# Side-chain swaps in a minibinder for a Paraburkholderia DUF3757 protein

The target is a DUF3757 domain-containing protein from Paraburkholderia.

Target sequence: MKKSLFVLTLALGASYHVSAATFEGCPMRGEIKMAGSVYTATASDNEGIWLGIVKGPDEGSIKEFSSATFYPAQLDNAGTGQPALVKCSYELSRGGYVNLQYIPRSPLPALDLRDLNQWRRKNGPYNPDYYECTDPAAWRCRFLVVRPS

Starting binder: MKKVKNIRLSKEAKKKMINYKIMAFKLYYKKEKKMGKPKLSLKEKVKISKETSAEMKKEIENDPELTQDEKDQMILFIKKFLQLYAFE

This is the structural model for those sequences.
Amino acid sequence: MKKSLFVLTLALGASYHVSAATFEGCPMRGEIKMAGSVYTATASDNEGIWLGIVKGPDEGSIKEFSSATFYPAQLDNAGTGQPALVKCSYELSRGGYVNLQYIPRSPLPALDLRDLNQWRRKNGPYNPDYYECTDPAAWRCRFLVVRPS
Amino acid sequence: MKKVKNIRLSKEAKKKMINYKIMAFKLYYKKEKKMGKPKLSLKEKVKISKETSAEMKKEIENDPELTQDEKDQMILFIKKFLQLYAFE
């Protein structure tokens, strides 16, 4: 006679550390500040920075977003490697371009494009693969920022 | 083979890293202009990127306000930052 089933009460008030994943995306035009040849935006975590520098002293204001580029991380067998890098390219009012590079807060997170379908794989002459996003809305060119808890 | 530790930068070191990146770009641009061509080949861009990285390494290594771990991390990031400019 199997009458007594365990009433399983999972009242685990345990704090545990998991990897947290958040989104970052190319800054919108209105989020970008200009000071001379330097263009900046605060990342959505309020600690990371987008940084771009133009060659000339007077290239103008941001006209429109052009594209984003993602360079995957490259790790060797010893776990030593280069981090993933993201840049966002904007056309400037005087006809040039500026590339804003994502500078995450330290310690460096992993960056990942998994399951985000706005990105197209490309073959580069210097790196074997990189990814490009040409969505007209800068914020839709987004990626995952993964940190250990 | 040297591992670069993944560390948290102080507020002051983070400010220095941004300034070193700006200095690195300006130095790269100065070298690019000195070549006297309207457009450089990829090979030429890589060469001046490596030269710029070496000069920035010396600047950072001589900064008495940085720990060695901070210097190592900044040098790696400057090198990678300049590689992006060499691509386009």

Every structure and outcome here is a computed prediction, with no experimental measurement behind it.

## Round 1: I7E and F25H

Problem: The parent sequence, our best so far, is initially the starting binder. Its loop residue Ile7 grazes target Ser106 and Pro107, while Phe25 in helix 1 lies against target Ile53, Val54 and Lys55. Does the I7E/F25H variant enhance binding?

Solution: No, it reduces predicted binding, and no reliable pose emerges. Making hydrophobic side chains polar probably costs contact, though neither swap is isolated.

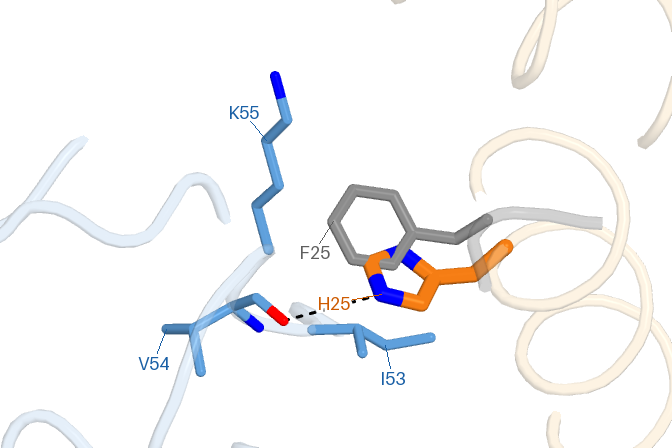
F25H beside target Ile53, Val54 and Lys55, with the old side chain gray, the new one orange and target residues blue. These views use one predicted model apiece and draw its polar contacts as dashes; the discussion ignores those that don't recur across predictions.

## Round 2: N6T and F87D

Problem: The binder's loop residue Asn6 touches target Pro107 and Leu108, hydrogen-bonding to the latter's backbone. Phe87 in helix 3 meets target Tyr71, Tyr126 and Asn127. We are choosing designs to keep, so should N6T/F87D bind worse than the parent sequence?

Solution: Yes, it is predicted to bind worse. Its placement is uncertain, but losing a hydrogen bond or aromatic packing could be responsible.

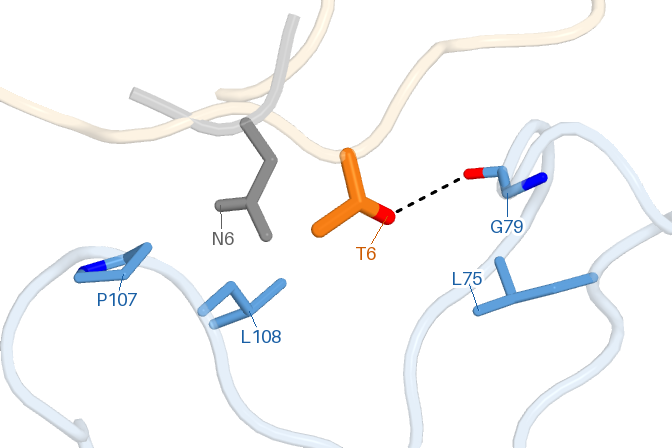
N6T near target Pro107 and Leu108.

## Round 3: E32W

Problem: Glu32 in binder helix 1 forms a salt bridge with target Lys55. Can you tell me whether E32W affects binding?

Solution: It seems to: predicted binding weakens. The variant has no dependable pose, but tryptophan cannot supply the negative charge that apparently suits this lysine.

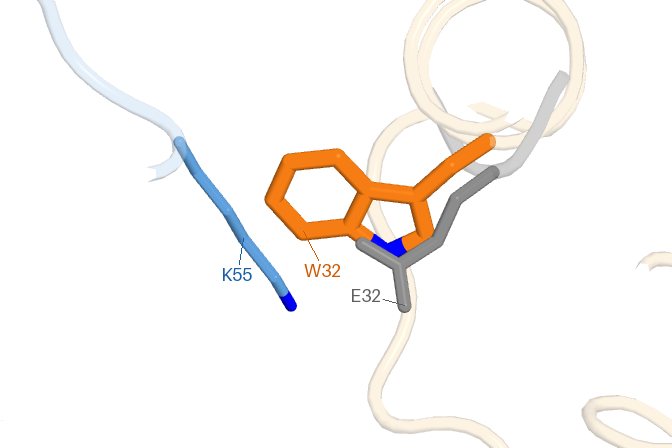
E32W near target Lys55, with the variant overlaid on the earlier design's pose.

## Round 4: K14F

Problem: Lys14 in binder helix 1 only brushes target Glu47. What does K14F do to binding?

Solution: It greatly strengthens predicted binding, and the variant becomes the parent sequence. Phe14 nestles against target Gly48, Ile49, Ile103, Pro104 and Arg105, while binder Leu9, Ile18 and Ile22 also gain contacts. The ring probably covers a largely nonpolar patch that suits a charged lysine poorly.

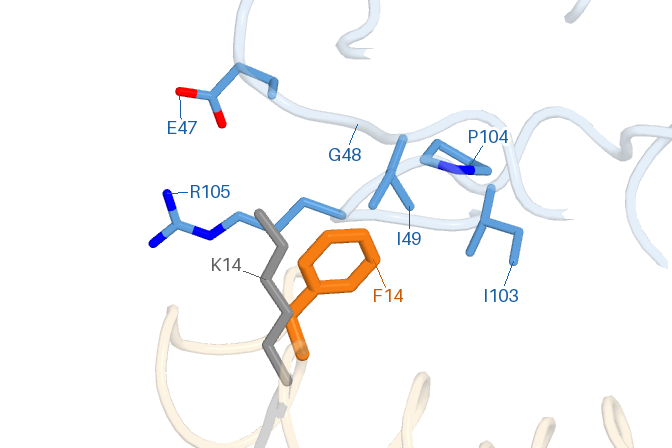
K14F among target Gly48, Ile49, Ile103, Pro104 and Arg105.

## Round 5: K11D and F81T

Problem: Binder Lys11 in helix 1 skims target Arg105, and Phe81 in helix 3 now hardly reaches target Gln101. Is my colleague right that K11D/F81T binds more poorly than the parent sequence?

Solution: No, it is predicted to bind more strongly, and both swaps carry forward. Asp11 forms a salt bridge with Arg105, Thr81 hydrogen-bonds to Gln101, and binder Tyr29 gains a hydrogen bond to target Ile53's backbone. Better polar pairing is plausible, but the credit cannot be divided.

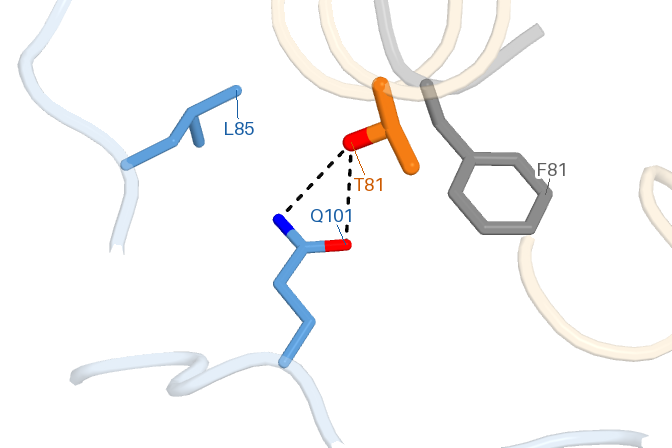
F81T beside target Leu85 and Gln101.

## Round 6: N6F and Y29L

Problem: Binder Asn6 bonds to target Leu108's backbone. Tyr29 in helix 1 supplements its hydrogen bond by lying along target Ile53, Val54 and Lys55. Does N6F/Y29L enhance binding?

Solution: No, it reduces modelled binding. Phe6 still touches target Pro107 and Leu108, and Leu29 reaches only Lys55. Both hydrogen bonds disappear, and nonpolar contact apparently fails to compensate.

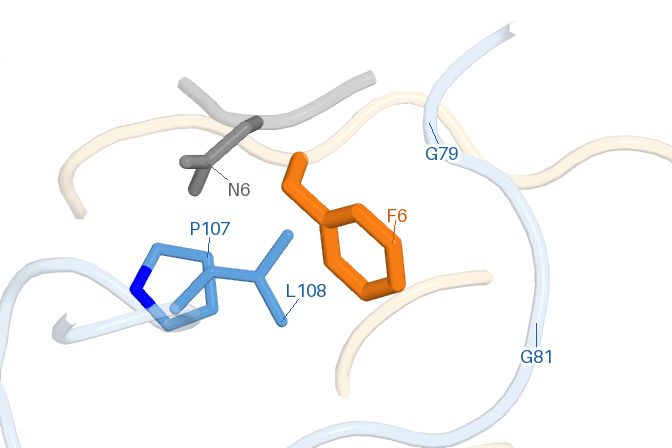
N6F next to target Pro107 and Leu108.

## Round 7: F14T and Y29H

Problem: Binder Phe14 currently covers target Ile103, Pro104 and Arg105, while Tyr29 spans target Ile53 to Lys55. Does F14T/Y29H affect binding?

Solution: It seems to: predicted binding weakens sharply. Thr14 hydrogen-bonds to Arg105 but gives up the ring's packing, and His29 retains only Lys55. Helix 1 probably loses two anchors at once.

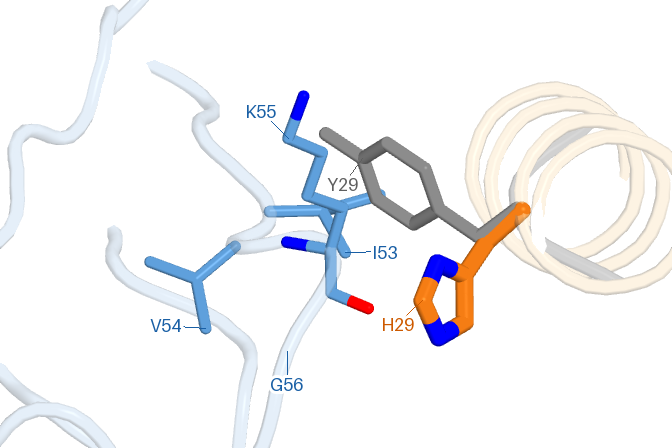
Y29H alongside target Ile53, Val54, Lys55 and Gly56.

## Round 8: R8N and F77I

Problem: The binder's loop residue Arg8 pairs with target Glu47 and touches target Pro107 and the like-charged Arg105. Phe77 in helix 3 contacts target Pro83, Leu85 and Ile103. What does R8N/F77I do to binding?

Solution: Nothing notable; predicted binding holds steady, so the parent sequence stays. Asn8 keeps Pro107, and Ile77 shifts to target Leu108. Removing an attraction together with a repulsion may even out.

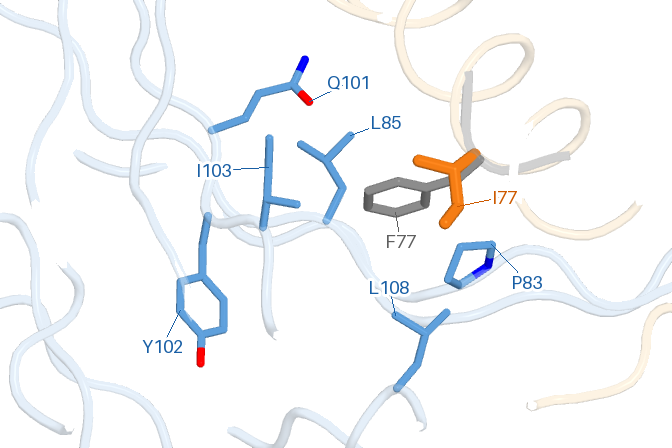
F77I amid target Pro83, Leu85, Ile103 and Leu108.

## Round 9: N6Y and R8E

Problem: Binder Asn6 holds target Leu108's backbone, and Arg8 bridges to target Glu47. Is it true, as my colleague thinks, that N6Y/R8E binds more poorly?

Solution: Yes, the prediction sides with your colleague. Tyr6 preserves packing without the hydrogen bond, while Glu8 touches target Arg105 but sits near negatively charged Glu47. Either change could account for the loss.

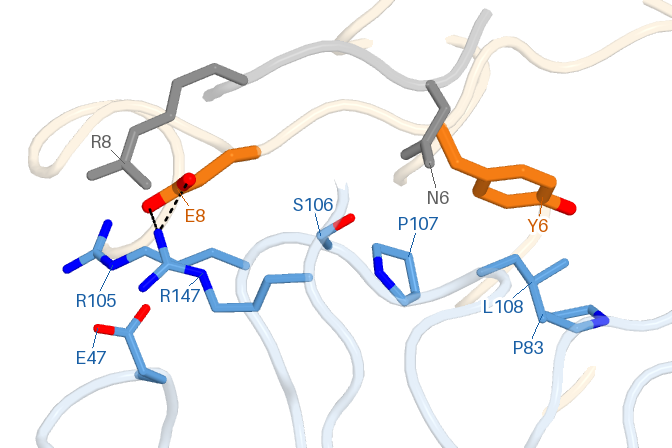
N6Y and R8E with target Glu47, Arg105, Pro107 and Leu108.

## Round 10: S10D and K80I

Problem: The binder's loop residue Ser10 grazes target Arg105. Lys80 in helix 3 hydrogen-bonds to target Gln82 and touches target Leu85. Does S10D/K80I enhance binding?

Solution: No, predicted binding is essentially unaltered. Asp10's backbone bonds to Arg105, and Ile80 rests against target Gln82, Pro83 and Leu85. These gains may offset the lysine's lost hydrogen bond.

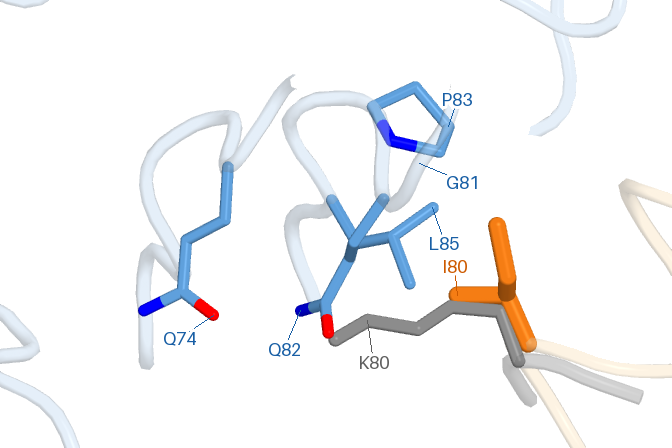
K80I near target Gln82, Pro83 and Leu85.

## Round 11: I18F and E32Q

Problem: In binder helix 1, Ile18 contacts target Ile49 and Ile103, and Glu32 pairs with target Lys55. As we decide what to keep, should I18F/E32Q bind worse than the parent sequence?

Solution: Yes, it is expected to bind worse. Phe18 meets target Thr40, Ile49 and Leu51 but leaves Ile103, and Gln32 only hydrogen-bonds to Lys55. The missing charge echoes E32W, although the bulkier ring may contribute.

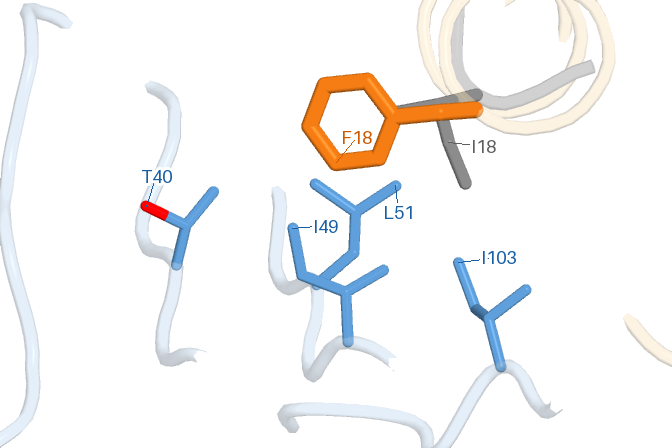
I18F among target Thr40, Ile49, Leu51 and Ile103.

## Round 12: D11W and Q73M

Problem: Binder Asp11 pairs with target Arg105, while Gln73 in helix 3 brushes target Ser106 and Leu108. Can you tell whether D11W/Q73M affects binding?

Solution: It doesn't appear to in the prediction. Trp11 lies against Arg105, and Met73 against Ser106. The new packing may stand in for the salt bridge.

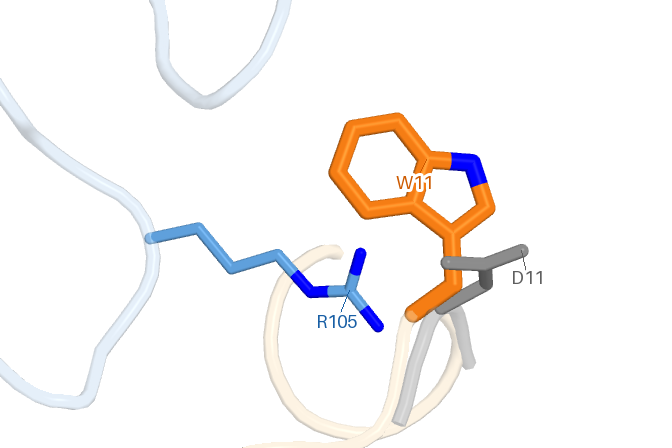
D11W beside target Arg105.

## Round 13: R8F and L84I

Problem: Binder Arg8 sits by target Glu47, Arg105 and Pro107, and Leu84 in helix 3 touches target Tyr71 and Leu85. What does R8F/L84I do to binding?

Solution: Nothing notable; computed binding holds steady. Phe8 retains only Pro107, while Ile84 keeps both partners. As with R8N, the bridge to Glu47 looks dispensable.

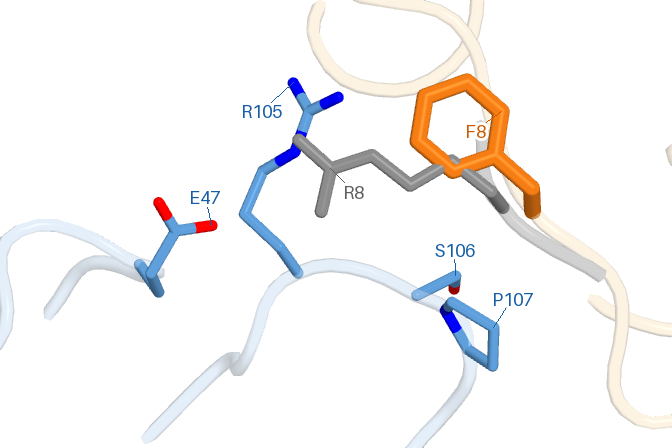
R8F near target Glu47, Arg105, Ser106 and Pro107.

## Round 14: K21T and K80G

Problem: Binder Lys21 in helix 1 lies across target Leu51 and Ile103, while Lys80 engages target Gln82 and Leu85. My colleague thinks K21T/K80G binds more poorly; what is your opinion?

Solution: It is predicted to bind more strongly, and becomes the parent sequence. Thr21 keeps both contacts, Gly80 scarcely reaches the target, and binder Leu9 gains a backbone-to-backbone hydrogen bond with target Arg105. Shedding long, charged side chains may let the binder settle better, though neither swap is tested alone.

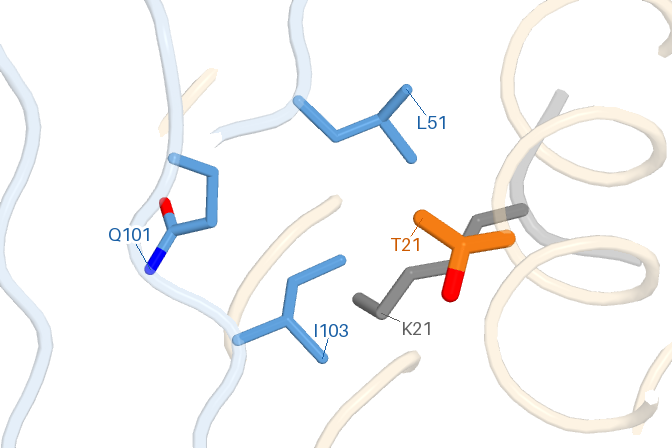
K21T with target Leu51, Gln101 and Ile103.

## Round 15: F77Y and L84I

Problem: Binder Phe77 now contacts target Leu85, Ile103, Pro104 and Pro107, and Leu84 contacts target Tyr71, Leu85 and Lys87. Does F77Y/L84I enhance binding?

Solution: No, predicted binding is about the same. Tyr77 adds target Pro83 and a hydrogen bond to target Tyr102's backbone, while Ile84 loses Lys87. The bond may merely repay the cost of taking a hydroxyl out of water.

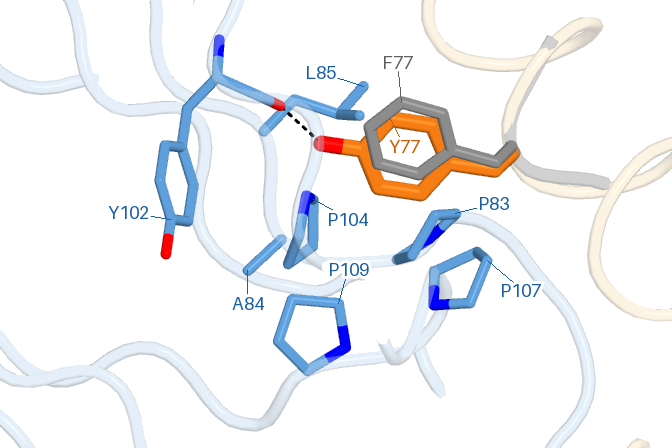
F77Y amid target Pro83, Leu85, Tyr102, Pro104 and Pro107.

## Round 16: F14Y and Q83S

Problem: Binder Phe14 covers target Gly48, Ile49, Ile103 and Arg105, while Gln83 in helix 3 skims target Gln82. In choosing designs, should we expect F14Y/Q83S to bind worse?

Solution: No, its predicted binding roughly matches the parent sequence's. Tyr14 keeps the packing, adds target Pro104 and hydrogen-bonds to the backbones of Ile49 and Ile103; Ser83 stays peripheral. The shared ring probably does most of the work.

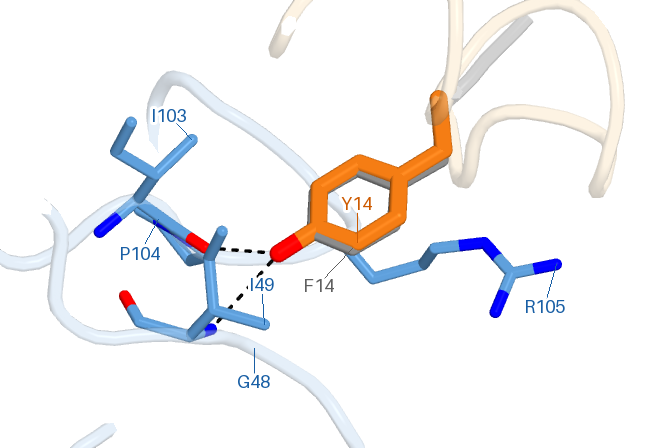
F14Y against target Gly48, Ile49, Ile103, Pro104 and Arg105.

## Round 17: I7T and L76S

Problem: Binder Ile7 lightly brushes target Arg105, Ser106, Pro107 and Pro148, and Leu76 in helix 3 rests on target Leu108. Does I7T/L76S affect binding?

Solution: It seems to: modelled binding weakens. Thr7 remains marginal, and Ser76 makes only glancing contact. Lost leucine-to-leucine packing is a likely cause, though I7T may share the blame.

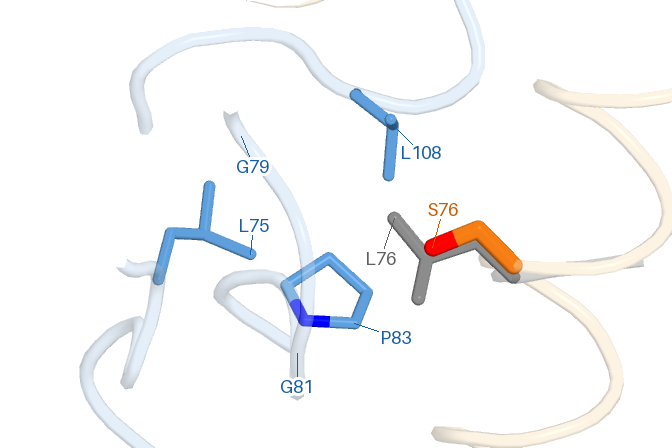
L76S near target Leu75, Gly81, Pro83 and Leu108.

## Round 18: I7M and L42R

Problem: Binder Ile7 skirts the target loop around Ser106, and Leu42 in helix 2 touches target Tyr126. What does I7M/L42R do to binding?

Solution: Nothing notable is predicted. Met7 stays at the fringe, and Arg42 still meets Tyr126, suggesting that its long side chain can replace leucine's contact.

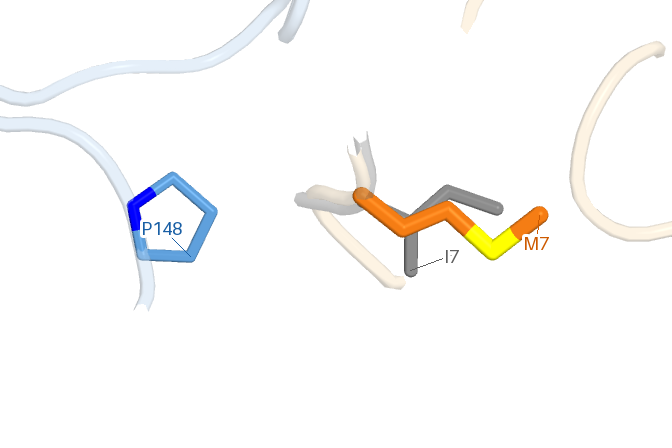
I7M with target Pro148.

## Round 19: F25L and Y85K

Problem: Binder Phe25 now rests only on target Ile53, and binder Tyr85 in helix 3 has no lasting target contact. Is my colleague right that F25L/Y85K binds more poorly?

Solution: No, it is predicted to bind more strongly, and both swaps are kept. Leu25 retains Ile53, and binder Lys85 only grazes target Ile53 and Lys87. Elsewhere, binder Leu76 reaches target Leu75, and Thr81 regains its bond to target Gln101. The swapped residues' own contacts do not explain the gain.

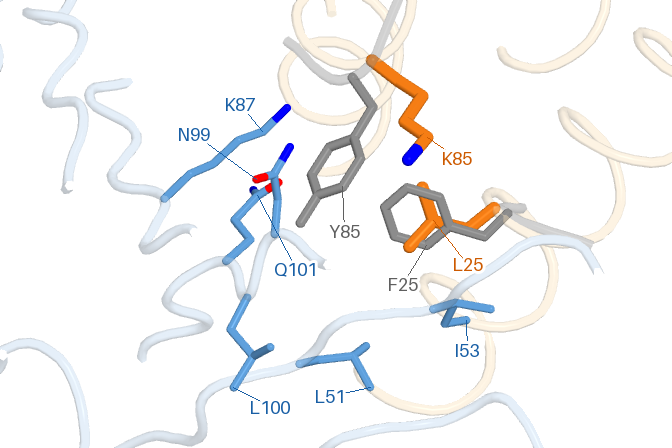
Y85K and F25L near target Leu51, Ile53, Lys87 and Gln101.

## What this target wants from a binder

The best design carries K11D, K14F, K21T, F25L, K80G, F81T and Y85K. Its interface is confidently modelled, and it is predicted to bind far better than the starting binder.

Final sequence: MKKVKNIRLSDEAFKKMINYTIMALKLYYKKEKKMGKPKLSLKEKVKISKETSAEMKKEIENDPELTQDEKDQMILFIKGTLQLKAFE

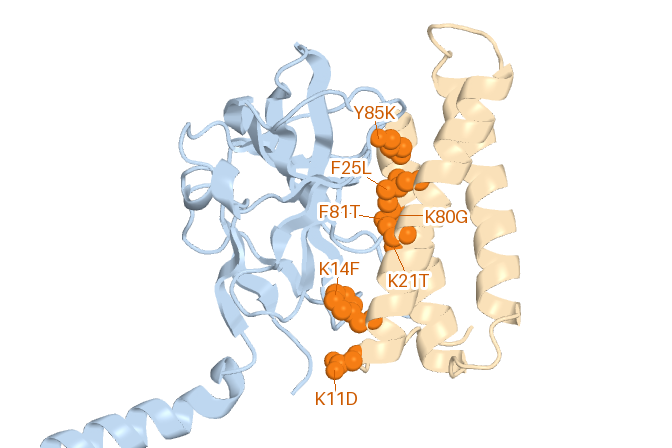
The final complex, with the target pale blue, the binder pale orange and side chains that differ from the start as orange spheres.

Above all, the predictions favor an aromatic ring at binder position 14, over target Ile49 and Ile103. Phenylalanine brings the only gain traced to a single swap, and tyrosine appears to serve similarly. Nonpolar contact continues from binder Ile18, Thr21, Ile22 and Leu25 onto target Ile49, Leu51, Ile53 and Ile103. In helix 3, Leu76 covers target Leu108, while Phe77 and Leu84 flank target Leu85.

They also favor particular polar partners: binder Glu32 for target Lys55, and binder Asn6 and Tyr29 for the target backbone at Leu108 and Ile53. The evidence for those two hydrogen bonds comes from paired swaps, as does the support for small residues at binder positions 21, 80 and 81.

Binder positions 8, 11 and 42 look more forgiving, and extra hydrogen bonds do not automatically improve predicted binding. The predictions argue against removing the ring at binder position 14, neutralizing Glu32 or sacrificing the bonds from Asn6 and Tyr29. More tentatively, they disfavor polar replacements at binder positions 7, 25, 76 and 87, a bulky ring at 18, and an acid at 8 facing target Glu47.